# Side-chain replacements in a nanobody directed at a bacterial DUF6883 protein

The target, a bacterial DUF6883 domain-containing protein, has the sequence: MNRLPNAYLAVVDESKVNAYLLSESHPAGRAKAAFFRRHGFRVAAWEVLRDALIVHGRTADVVSTIETPFGTKYILEGTLAAPDGRSPRLRTVWFVTTGETSLRLVTAYPAVGGEK

The starting binder, a 118-residue nanobody (VHH), has the sequence: QVQLQESGGGLVQAGGSLRLSCAASGYSISDYPMGWYRQAPGKEREFVAAISRRVNTNYADSVKGRFTISRDNAKNTVYLQMNSLKPEDTAVYYCAALTLQYGEKLYWGQGTQVTVSS

Folding the sequences together gives this model.
């Protein structure tokens, strides 16, 4: 198993969930919101998606590691435990800035036909 | 929208110094890693320096010891102090900001010309 380094430091901010991943109005997030809402995730209980994404970050396989001048990008793939009782496959992208240990969620999308 | 505006370029003799500035608007730079890239005619844009939110720095080997990146969050500005300039430093210098809030997005300024004469 190839796991996300320092996964216990992963944090997902409310604004990442409510202003992006569950936002029906955000241009880059609208398709993602449709996916998550179809699986039962809702703004009123945004913490459910936050917690599912953190579990994904701790348990999914690292399928790509990309070094950049600003830091390291990790792409993970694994199942997401969803409120509708299903476990769709999800990719999450995490970033660690050079010289820091903070793990920031960048985005999340379905593994099949998903976008970055 | 993040907008980046470079200034401070110009003509300088080899061995001289210049200080580039990059003023940001649209967001506070305190939230972003910031960087400088450069592009000489006929060459690909190359990394020069980066600075994190917490002031951790990274430099290309070709500029280590000569260039210093810094940030002034109160002025929403990033600087590149360039010392001991060489003709091979001649390029258009671009400020860059990496945002992560809504996916990964790299923003660029318009560039400022630095010309180092021998």
């Amino acid at each position: 198993m190839n796991r996300l380094p320092n996964a216990y430091l992963a944090v997902v901010d409310e604004s990442k969930v409510n202003a992006y991943l569950l936002s029906e109005s955000h241009p880059a997030g609208r398709a993602k919101a449709a996916f998550f809402r179809r699986h039962g995730f809702r703004v009123a209980a945004w913490e459910v998606l936050r917690d599912a994404l953190i579990v994904h970050g701790r348990t999914a396989d690292v399928v790509s590691t990309i070094e950049t001048p600003f830091g390291t990008k990790y792409i993970l793939e694994g199942t997401l435990a969803a409120p509708d009782g299903r476990s769709p496959r999800l990719r999450t992208v995490w970033f660690v800035t050079t010289g820091e240990t903070s793990l920031r969620l960048v985005t999340a999308y379905p593994a099949v036909g998903g976008e970055k | 929208q993040v907008q980046l505006q470079e200034s401070g370029g110009g003509l300088v003799q080899a061995g001289g110094s210049l200080r580039l500035s990059c003023a940001a608007s649209g967001y506070s730079i305190s939230d972003y890693p910031m960087g400088w890239y450069r592009q000489a005619p006929g060459k690909e844009r190359e990394f020069v320096a980066a600075i994190s939110r917490r002031v951790n720095t990274n430099y290309a080997d070709s500029v280590k010891g000569r260039f210093t990146i810094s940030r002034d969050n109160a002025k929403n500005t990033v600087y590149l102090q360039m010392n001991s300039l060489k003709p091979e430093d001649t390029a258009v210098y671009y400020c860059a900001a990496l945002t992560l809030q809504y996916g990964e997005k790299l923003y660029w300024g318009q560039g400022t010309q630095v010309t180092v004469s021998s």

The site spans loops, strands and a helix. The target's loop residue Phe70 is surrounded by binder residues from all three complementarity-determining regions (CDRs). CDR2 also meets the target loop bearing Gly99 and Glu100, while CDR3 reaches the target's strand residues Lys73, Phe95 and Val106 and its helical Lys16, Ala19 and Tyr20.

All structures and binding changes described here are computational predictions, not observations. Numbering is sequential along each chain and follows no antibody scheme. Every replacement is in the binder, and each mutant is built on and compared with the baseline, the best design so far.

## 1. Arg54Lys

With Arg54Lys, binding is expected to stay about level with the starting design, which remains the baseline. Either side chain at this CDR2 position lies against the target's Glu100, suggesting that the two long, positively charged residues serve similarly.

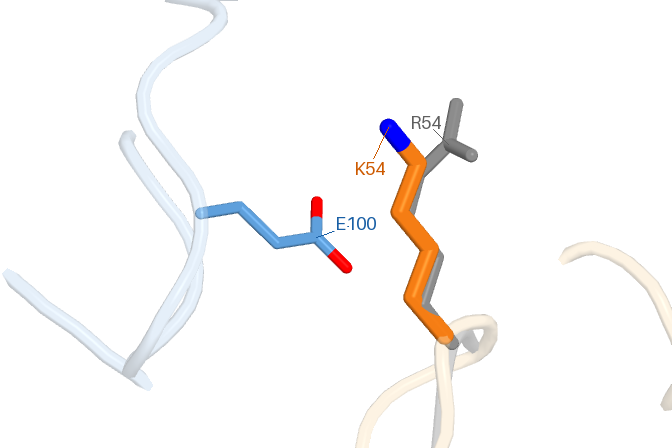
Arg54Lys near target Glu100, with the old side chain in gray, the new one in orange and the target in blue. The close-ups each come from a single predicted structure, whose polar contacts are dashed; a bond that most other predictions lack is treated as absent in the text.

## 2. Leu106Met

Leu106Met improves predicted affinity and is carried forward. This CDR3 position rests against the target's Phe70 before and after. Methionine is unbranched and more flexible than leucine, so it may fit the aromatic ring more closely.

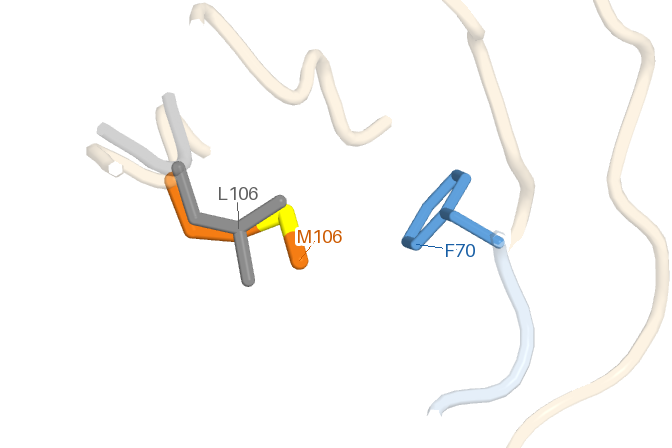
Leu106Met beside target Phe70.

## 3. Ala96Gly

Here Ala96Gly is examined, and modelled binding is greatly diminished. Binder Ala96, at the base of CDR3, has no persistent target contact, and the mutant cannot be placed reliably, so contacts do not explain the loss. Glycine may loosen the support for the loop. Alanine is retained.

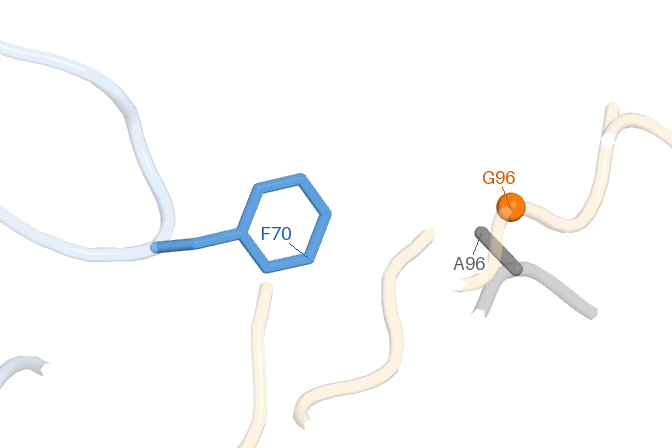
Ala96Gly, shown with target Phe70.

## 4. Tyr102His

Tyr102His is predicted to make the binder hold the target less tightly and is not kept. Both rings at this CDR3 position contact the target's Tyr20 and His26. Histidine even adds a hydrogen bond to the latter, while binder Arg53 gains contact with target Glu100. The larger, less polar tyrosine ring may be worth more than these additions.

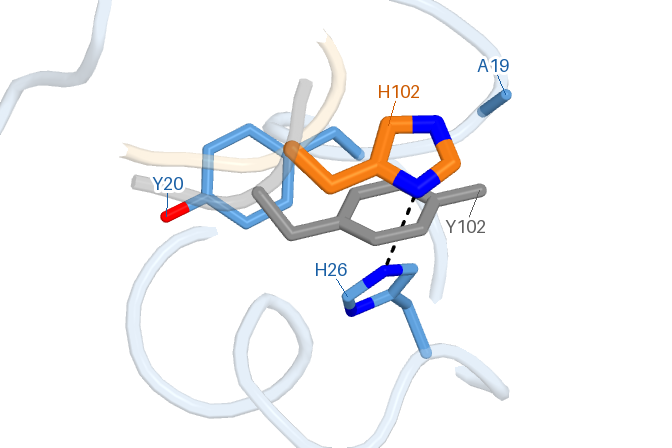
Tyr102His among target Ala19, Tyr20 and His26.

## 5. Gly35Arg/Arg54Ile/Leu100Lys/Gly103Ser

The Gly35Arg/Arg54Ile/Leu100Lys/Gly103Ser mutant is expected to bind far less avidly than the baseline and is discarded. No dependable complex emerges. Lysine introduces charge where binder Leu100 meets the target's hydrophobic Phe95 and Val106, and both glycines acquire side chains close to the target. Either change could be costly, but neither is isolated.

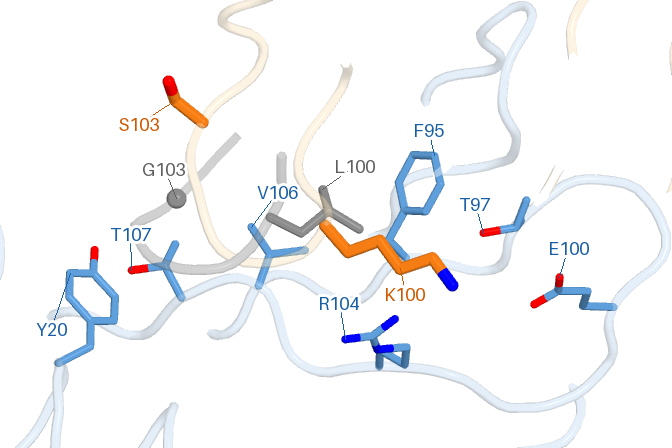
Leu100Lys and Gly103Ser laid onto the baseline pose, with target residues including Tyr20, Phe95 and Val106.

## 6. Arg54His/Ala96Asp/Leu98Thr/Leu100Phe

With Arg54His/Ala96Asp/Leu98Thr/Leu100Phe, binding is expected to fall sharply, so the baseline stands. The bound arrangement becomes uncertain. Binder Leu98 and Leu100 together cover the target's Phe70, Phe95 and Val106, a surface that polar threonine and bulky phenylalanine may match poorly. Aspartate might also disturb the base of CDR3.

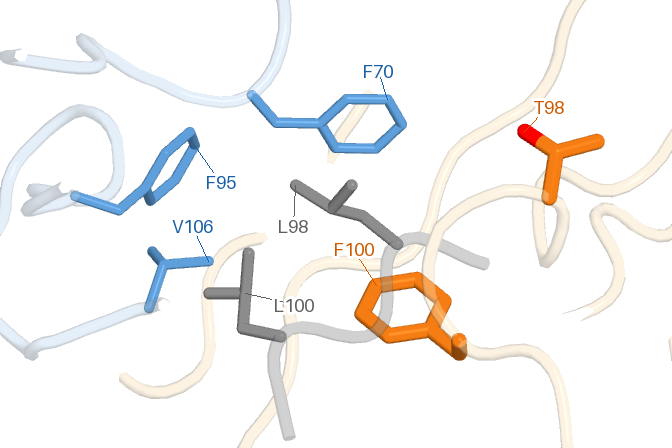
Leu100Phe and Leu98Thr laid onto the baseline pose beside target Phe70, Phe95 and Val106.

## 7. Gly103Asp

Gly103Asp greatly weakens predicted affinity and is rejected. In the baseline, this CDR3 glycine only grazes the target's Tyr20, Val106 and Thr107, and aspartate still brushes the last two. So small a contact change hardly explains the loss. The position may lack room for a charged side chain, or require a backbone shape that favors glycine.

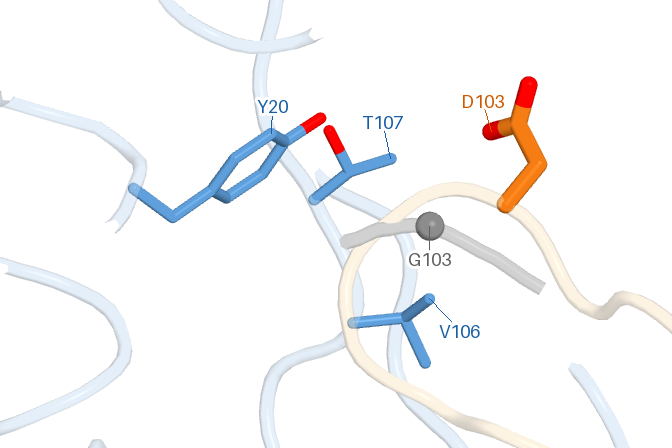
Gly103Asp near target Tyr20, Val106 and Thr107.

## 8. Asn56Asp/Leu98Val/Leu100Gln/Gly103Asp

Here Asn56Asp/Leu98Val/Leu100Gln/Gly103Asp is examined. Computed binding is much reduced, no pose is trustworthy, and nothing is kept. Gly103Asp, already damaging alone, may suffice as an explanation. The mutant also reduces the hydrophobic surface facing target Phe95 and puts a charge where binder Asn56 hydrogen-bonds to the backbone of target Gly99.

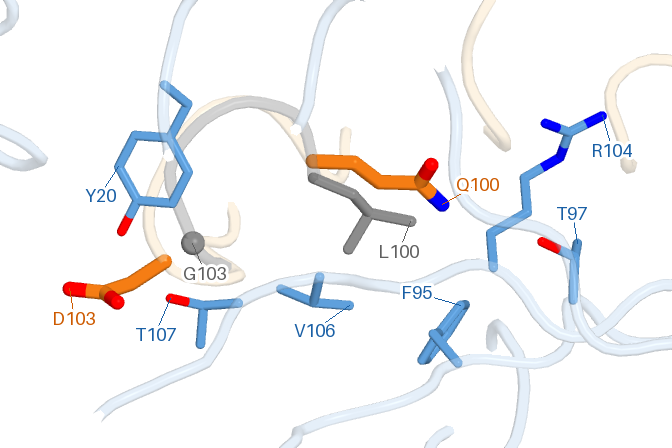
Leu100Gln and Gly103Asp, with target residues including Tyr20, Phe95, Val106 and Thr107.

## 9. Asp31Tyr/Pro33Trp/Gly103Lys/Glu104Tyr

Asp31Tyr/Pro33Trp/Gly103Lys/Glu104Tyr renders the predicted association far weaker and is set aside. Its geometry is unresolved. Replacing binder Glu104 removes the charge that pairs with target Lys73, while tryptophan beside target Phe70 and lysine in place of the CDR3 glycine could both crowd the interface.

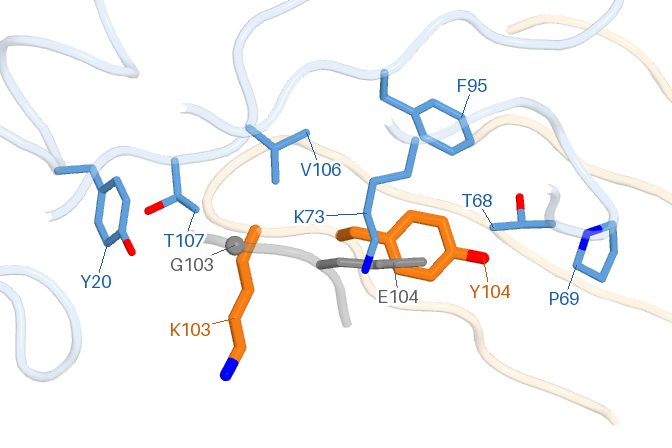
Glu104Tyr and Gly103Lys, with target residues including Tyr20, Lys73 and Val106.

## 10. Ser28Thr/Pro33Leu

The Ser28Thr/Pro33Leu mutant is predicted to bind more avidly and becomes the baseline. Within CDR1, position 28 has no lasting target contact in either form, whereas position 33 stays against target Phe70. Leucine may cover that ring better, although its effect is not isolated. The gain comes despite binder Leu98 losing contact with target Phe95.

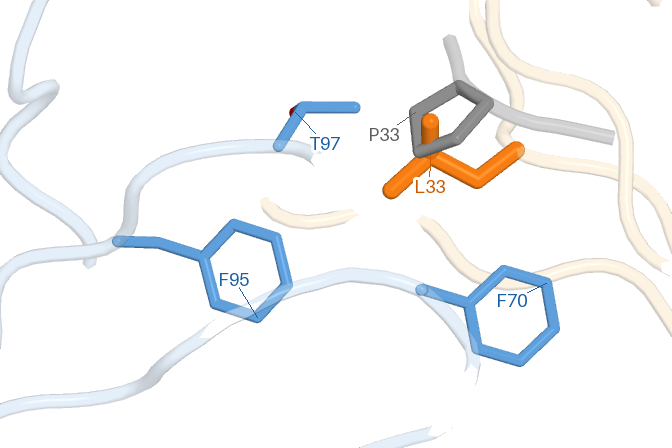
Pro33Leu beside target Phe70, Phe95 and Thr97.

## 11. Leu33Thr/Ser52Arg/Tyr102Gln/Gly103Trp

With Leu33Thr/Ser52Arg/Tyr102Gln/Gly103Trp, binding is expected to drop steeply, and the baseline is unchanged. No convincing binding mode is found. The binder gives up a leucine against target Phe70 and an aromatic ring against target Ala19, Tyr20 and His26, while two small residues become bulky. These effects cannot be separated.

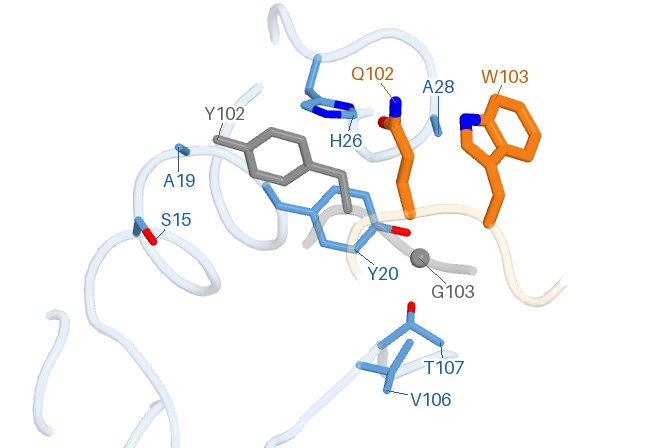
Tyr102Gln and Gly103Trp, with target residues including Ala19, Tyr20, His26 and Val106.

## 12. Ile29Leu/Gln101Arg

Ile29Leu/Gln101Arg leaves predicted affinity about as it is and is not adopted. Binder position 29 makes no stable target contact. At position 101 in CDR3, arginine loses glutamine's hydrogen bond to target Ser15 but keeps the bond from its own backbone to target Lys16, suggesting that the side chain matters little.

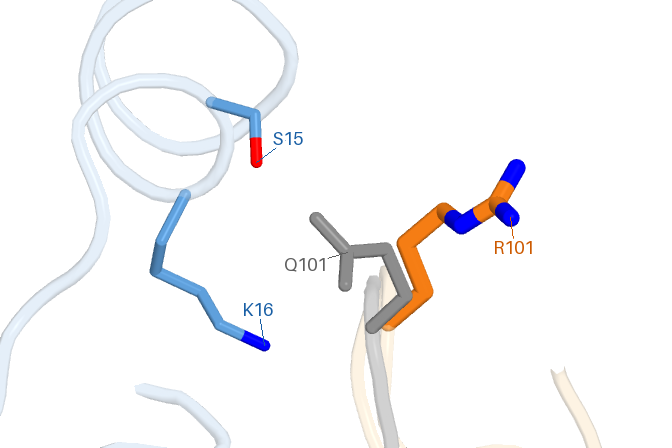
Gln101Arg near target Ser15 and Lys16.

## 13. Met34Pro/Ser52Met/Thr99Ser/Gln101Arg

Here Met34Pro/Ser52Met/Thr99Ser/Gln101Arg is examined. Modelled binding is enhanced, and all four replacements enter the baseline. In CDR2, Ser52 only skims the target's Thr97 and Glu100, whereas methionine settles against its Phe70, Thr97 and Thr98. Binder Arg53 gains a salt bridge to target Glu100, while binder Arg54 and Asn56 cease to pack against target Glu100 and Gly99, respectively.

The other replacements leave their own contacts unchanged: position 34 is marginal to target Phe70, position 99 has no steady partner, and position 101 keeps its backbone bond, though again without the bond to target Ser15. Better filling by methionine and the new ion pair are plausible causes, but no single replacement can be credited.

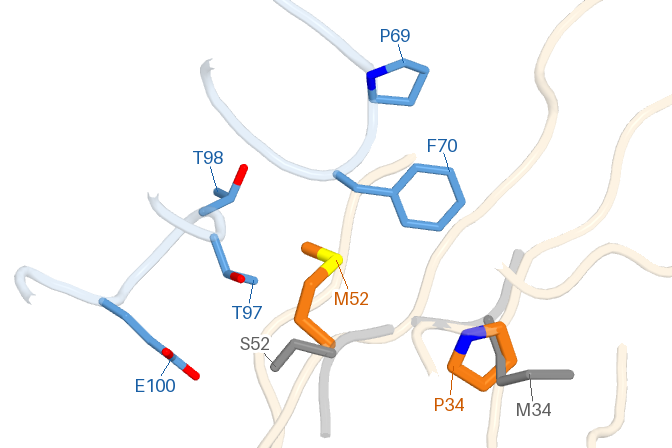
Ser52Met and Met34Pro, with target Pro69, Phe70, Thr97, Thr98 and Glu100.

## 14. Met52Arg/Arg101Trp

Met52Arg/Arg101Trp is predicted to loosen binding greatly and is dropped. Arginine keeps methionine's packing partners and adds hydrogen bonds to target Thr98 and the backbone of target Pro69. However, binder Arg53 exchanges its salt bridge with target Glu100 for contact with target Thr97. Burying a charge and losing that ion pair may outweigh the new bonds. Tryptophan preserves the backbone bond to target Lys16 but could also contribute to the loss.

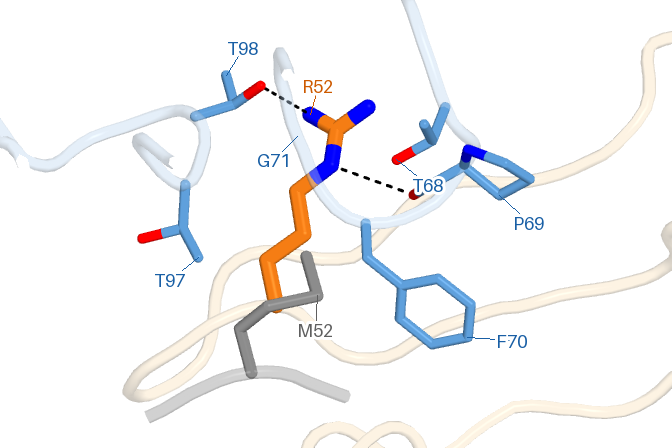
Met52Arg among target residues including Pro69, Phe70, Thr97 and Thr98.

## 15. Pro34Ile/Gly35Trp/Arg101Tyr/Tyr102Ser

The Pro34Ile/Gly35Trp/Arg101Tyr/Tyr102Ser mutant is expected to bind much less avidly and is not retained. It has no well-defined placement. Serine removes the ring that meets target Ala19, Tyr20 and His26, and tryptophan may not fit where binder Gly35 approaches target Phe70.

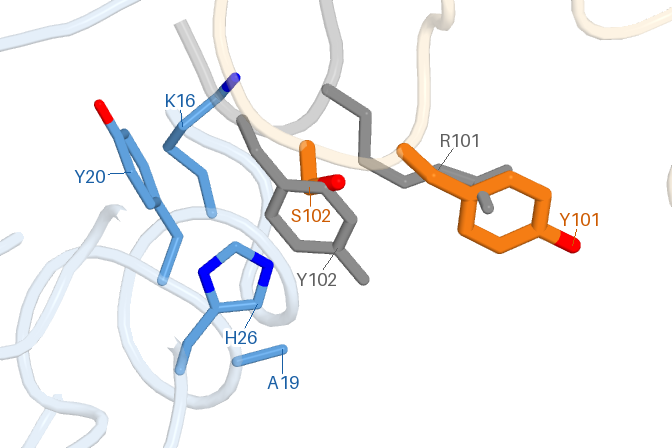
Tyr102Ser and Arg101Tyr laid onto the baseline pose beside target Lys16, Ala19, Tyr20 and His26.

## 16. Leu33Ile/Arg53Asp/Asn56Arg/Arg101His

With Leu33Ile/Arg53Asp/Asn56Arg/Arg101His, binding is expected to decrease greatly, leaving the baseline in place. The complex cannot be modelled with confidence. Arg53Asp would turn attraction to target Glu100 into repulsion, and isoleucine could alter the fit against target Phe70 and Thr97, although neither is tested alone.

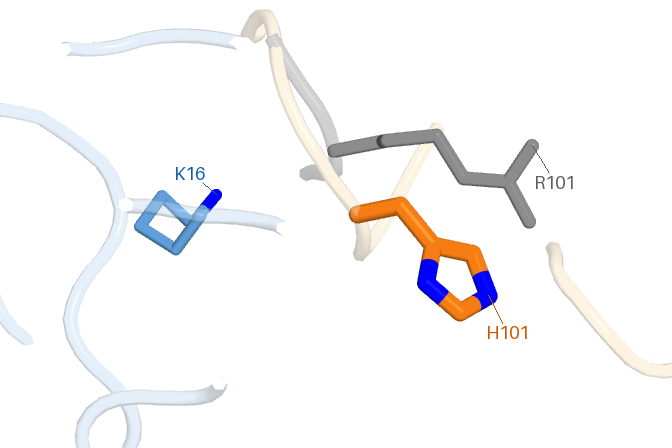
Arg101His laid onto the baseline pose near target Lys16.

## 17. Arg101Glu/Tyr102Phe

Arg101Glu/Tyr102Phe leaves computed affinity essentially unchanged and is not carried forward. Glutamate keeps the backbone bond to target Lys16 despite the charge reversal, and phenylalanine keeps the contacts with target Ala19, Tyr20 and His26. Unless opposing effects cancel, neither the positive charge nor the tyrosine hydroxyl contributes much.

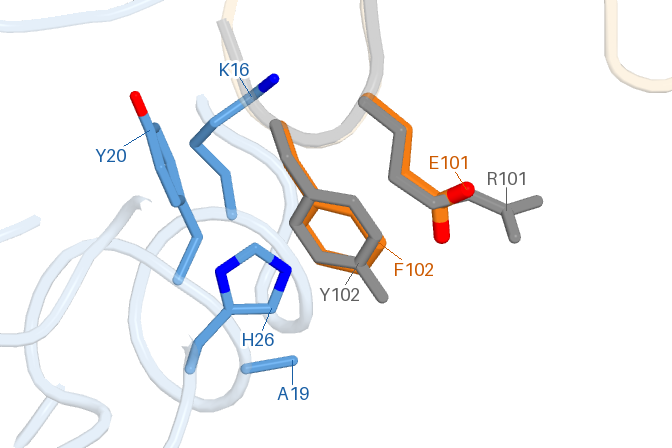
Tyr102Phe and Arg101Glu beside target Lys16, Ala19, Tyr20 and His26.

## 18. Pro34Tyr/Ala50Ile/Arg53Glu/Glu104Phe

Here Pro34Tyr/Ala50Ile/Arg53Glu/Glu104Phe is examined. Predicted binding is severely diminished, with no reliable bound structure, and the baseline stays. The binder loses the side chains that form salt bridges with target Glu100 and Lys73 and adds bulk near target Phe70. Lost charge pairing and crowding may both contribute.

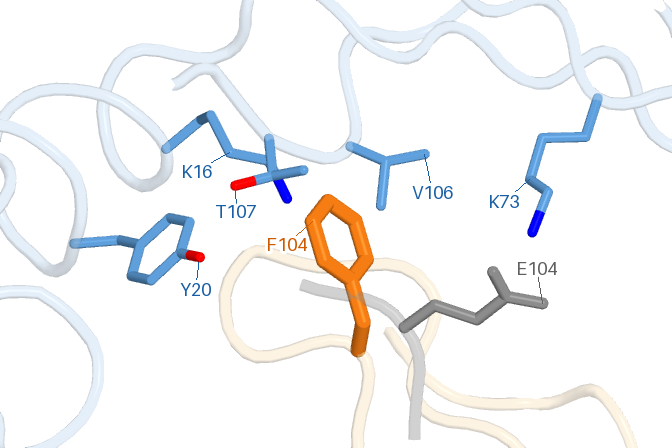
Glu104Phe laid onto the baseline pose, with target residues including Lys16, Tyr20 and Lys73.

## The resulting design and the preferences of the site

The best design carries Ser28Thr/Pro33Leu/Met34Pro/Ser52Met/Thr99Ser/Gln101Arg/Leu106Met. It is predicted to bind far better than the starting nanobody, and its interface is modelled with confidence.

Its sequence is: QVQLQESGGGLVQAGGSLRLSCAASGYTISDYLPGWYRQAPGKEREFVAAIMRRVNTNYADSVKGRFTISRDNAKNTVYLQMNSLKPEDTAVYYCAALSLRYGEKMYWGQGTQVTVSS

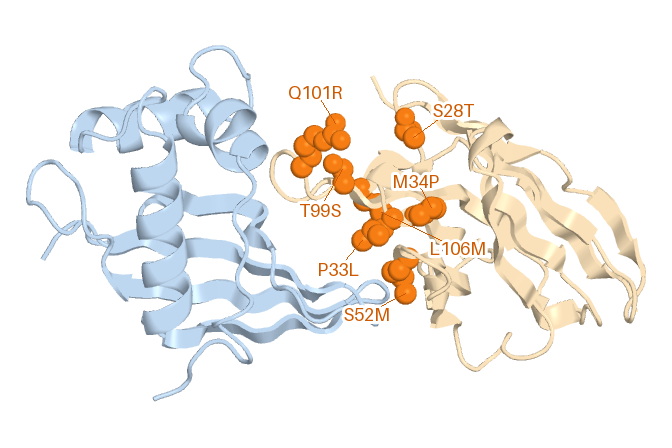
The whole final complex, with the target in pale blue, the binder in pale orange and side chains that differ from the start as orange spheres.

The predictions favor a hydrophobic enclosure for target Phe70, formed by binder Leu33, Ala50, Met52, Leu98 and Met106. Every improvement includes a replacement in this group, although only Leu106Met is isolated. Alongside it, binder Phe47 and Asn58 hold target Pro69, and binder Leu100 covers target Phe95 and Val106. Binder position 102 prefers tyrosine or phenylalanine against target Ala19, Tyr20 and His26.

The favored design also pairs a positive residue at binder position 53 with target Glu100, and a negative one at position 104 with target Lys73. Binder position 101 bonds through its backbone and appears to accept glutamine, arginine or glutamate.

Within the binder, the predictions argue most directly against glycine at 96, histidine at 102 and aspartate at 103, where every mutant that replaces the glycine fares much worse. Less certainly, because the evidence comes from combined replacements, they favor avoiding bulk at 35 and 50, arginine at 52, polar residues at 98 and 100, and the loss of either salt bridge.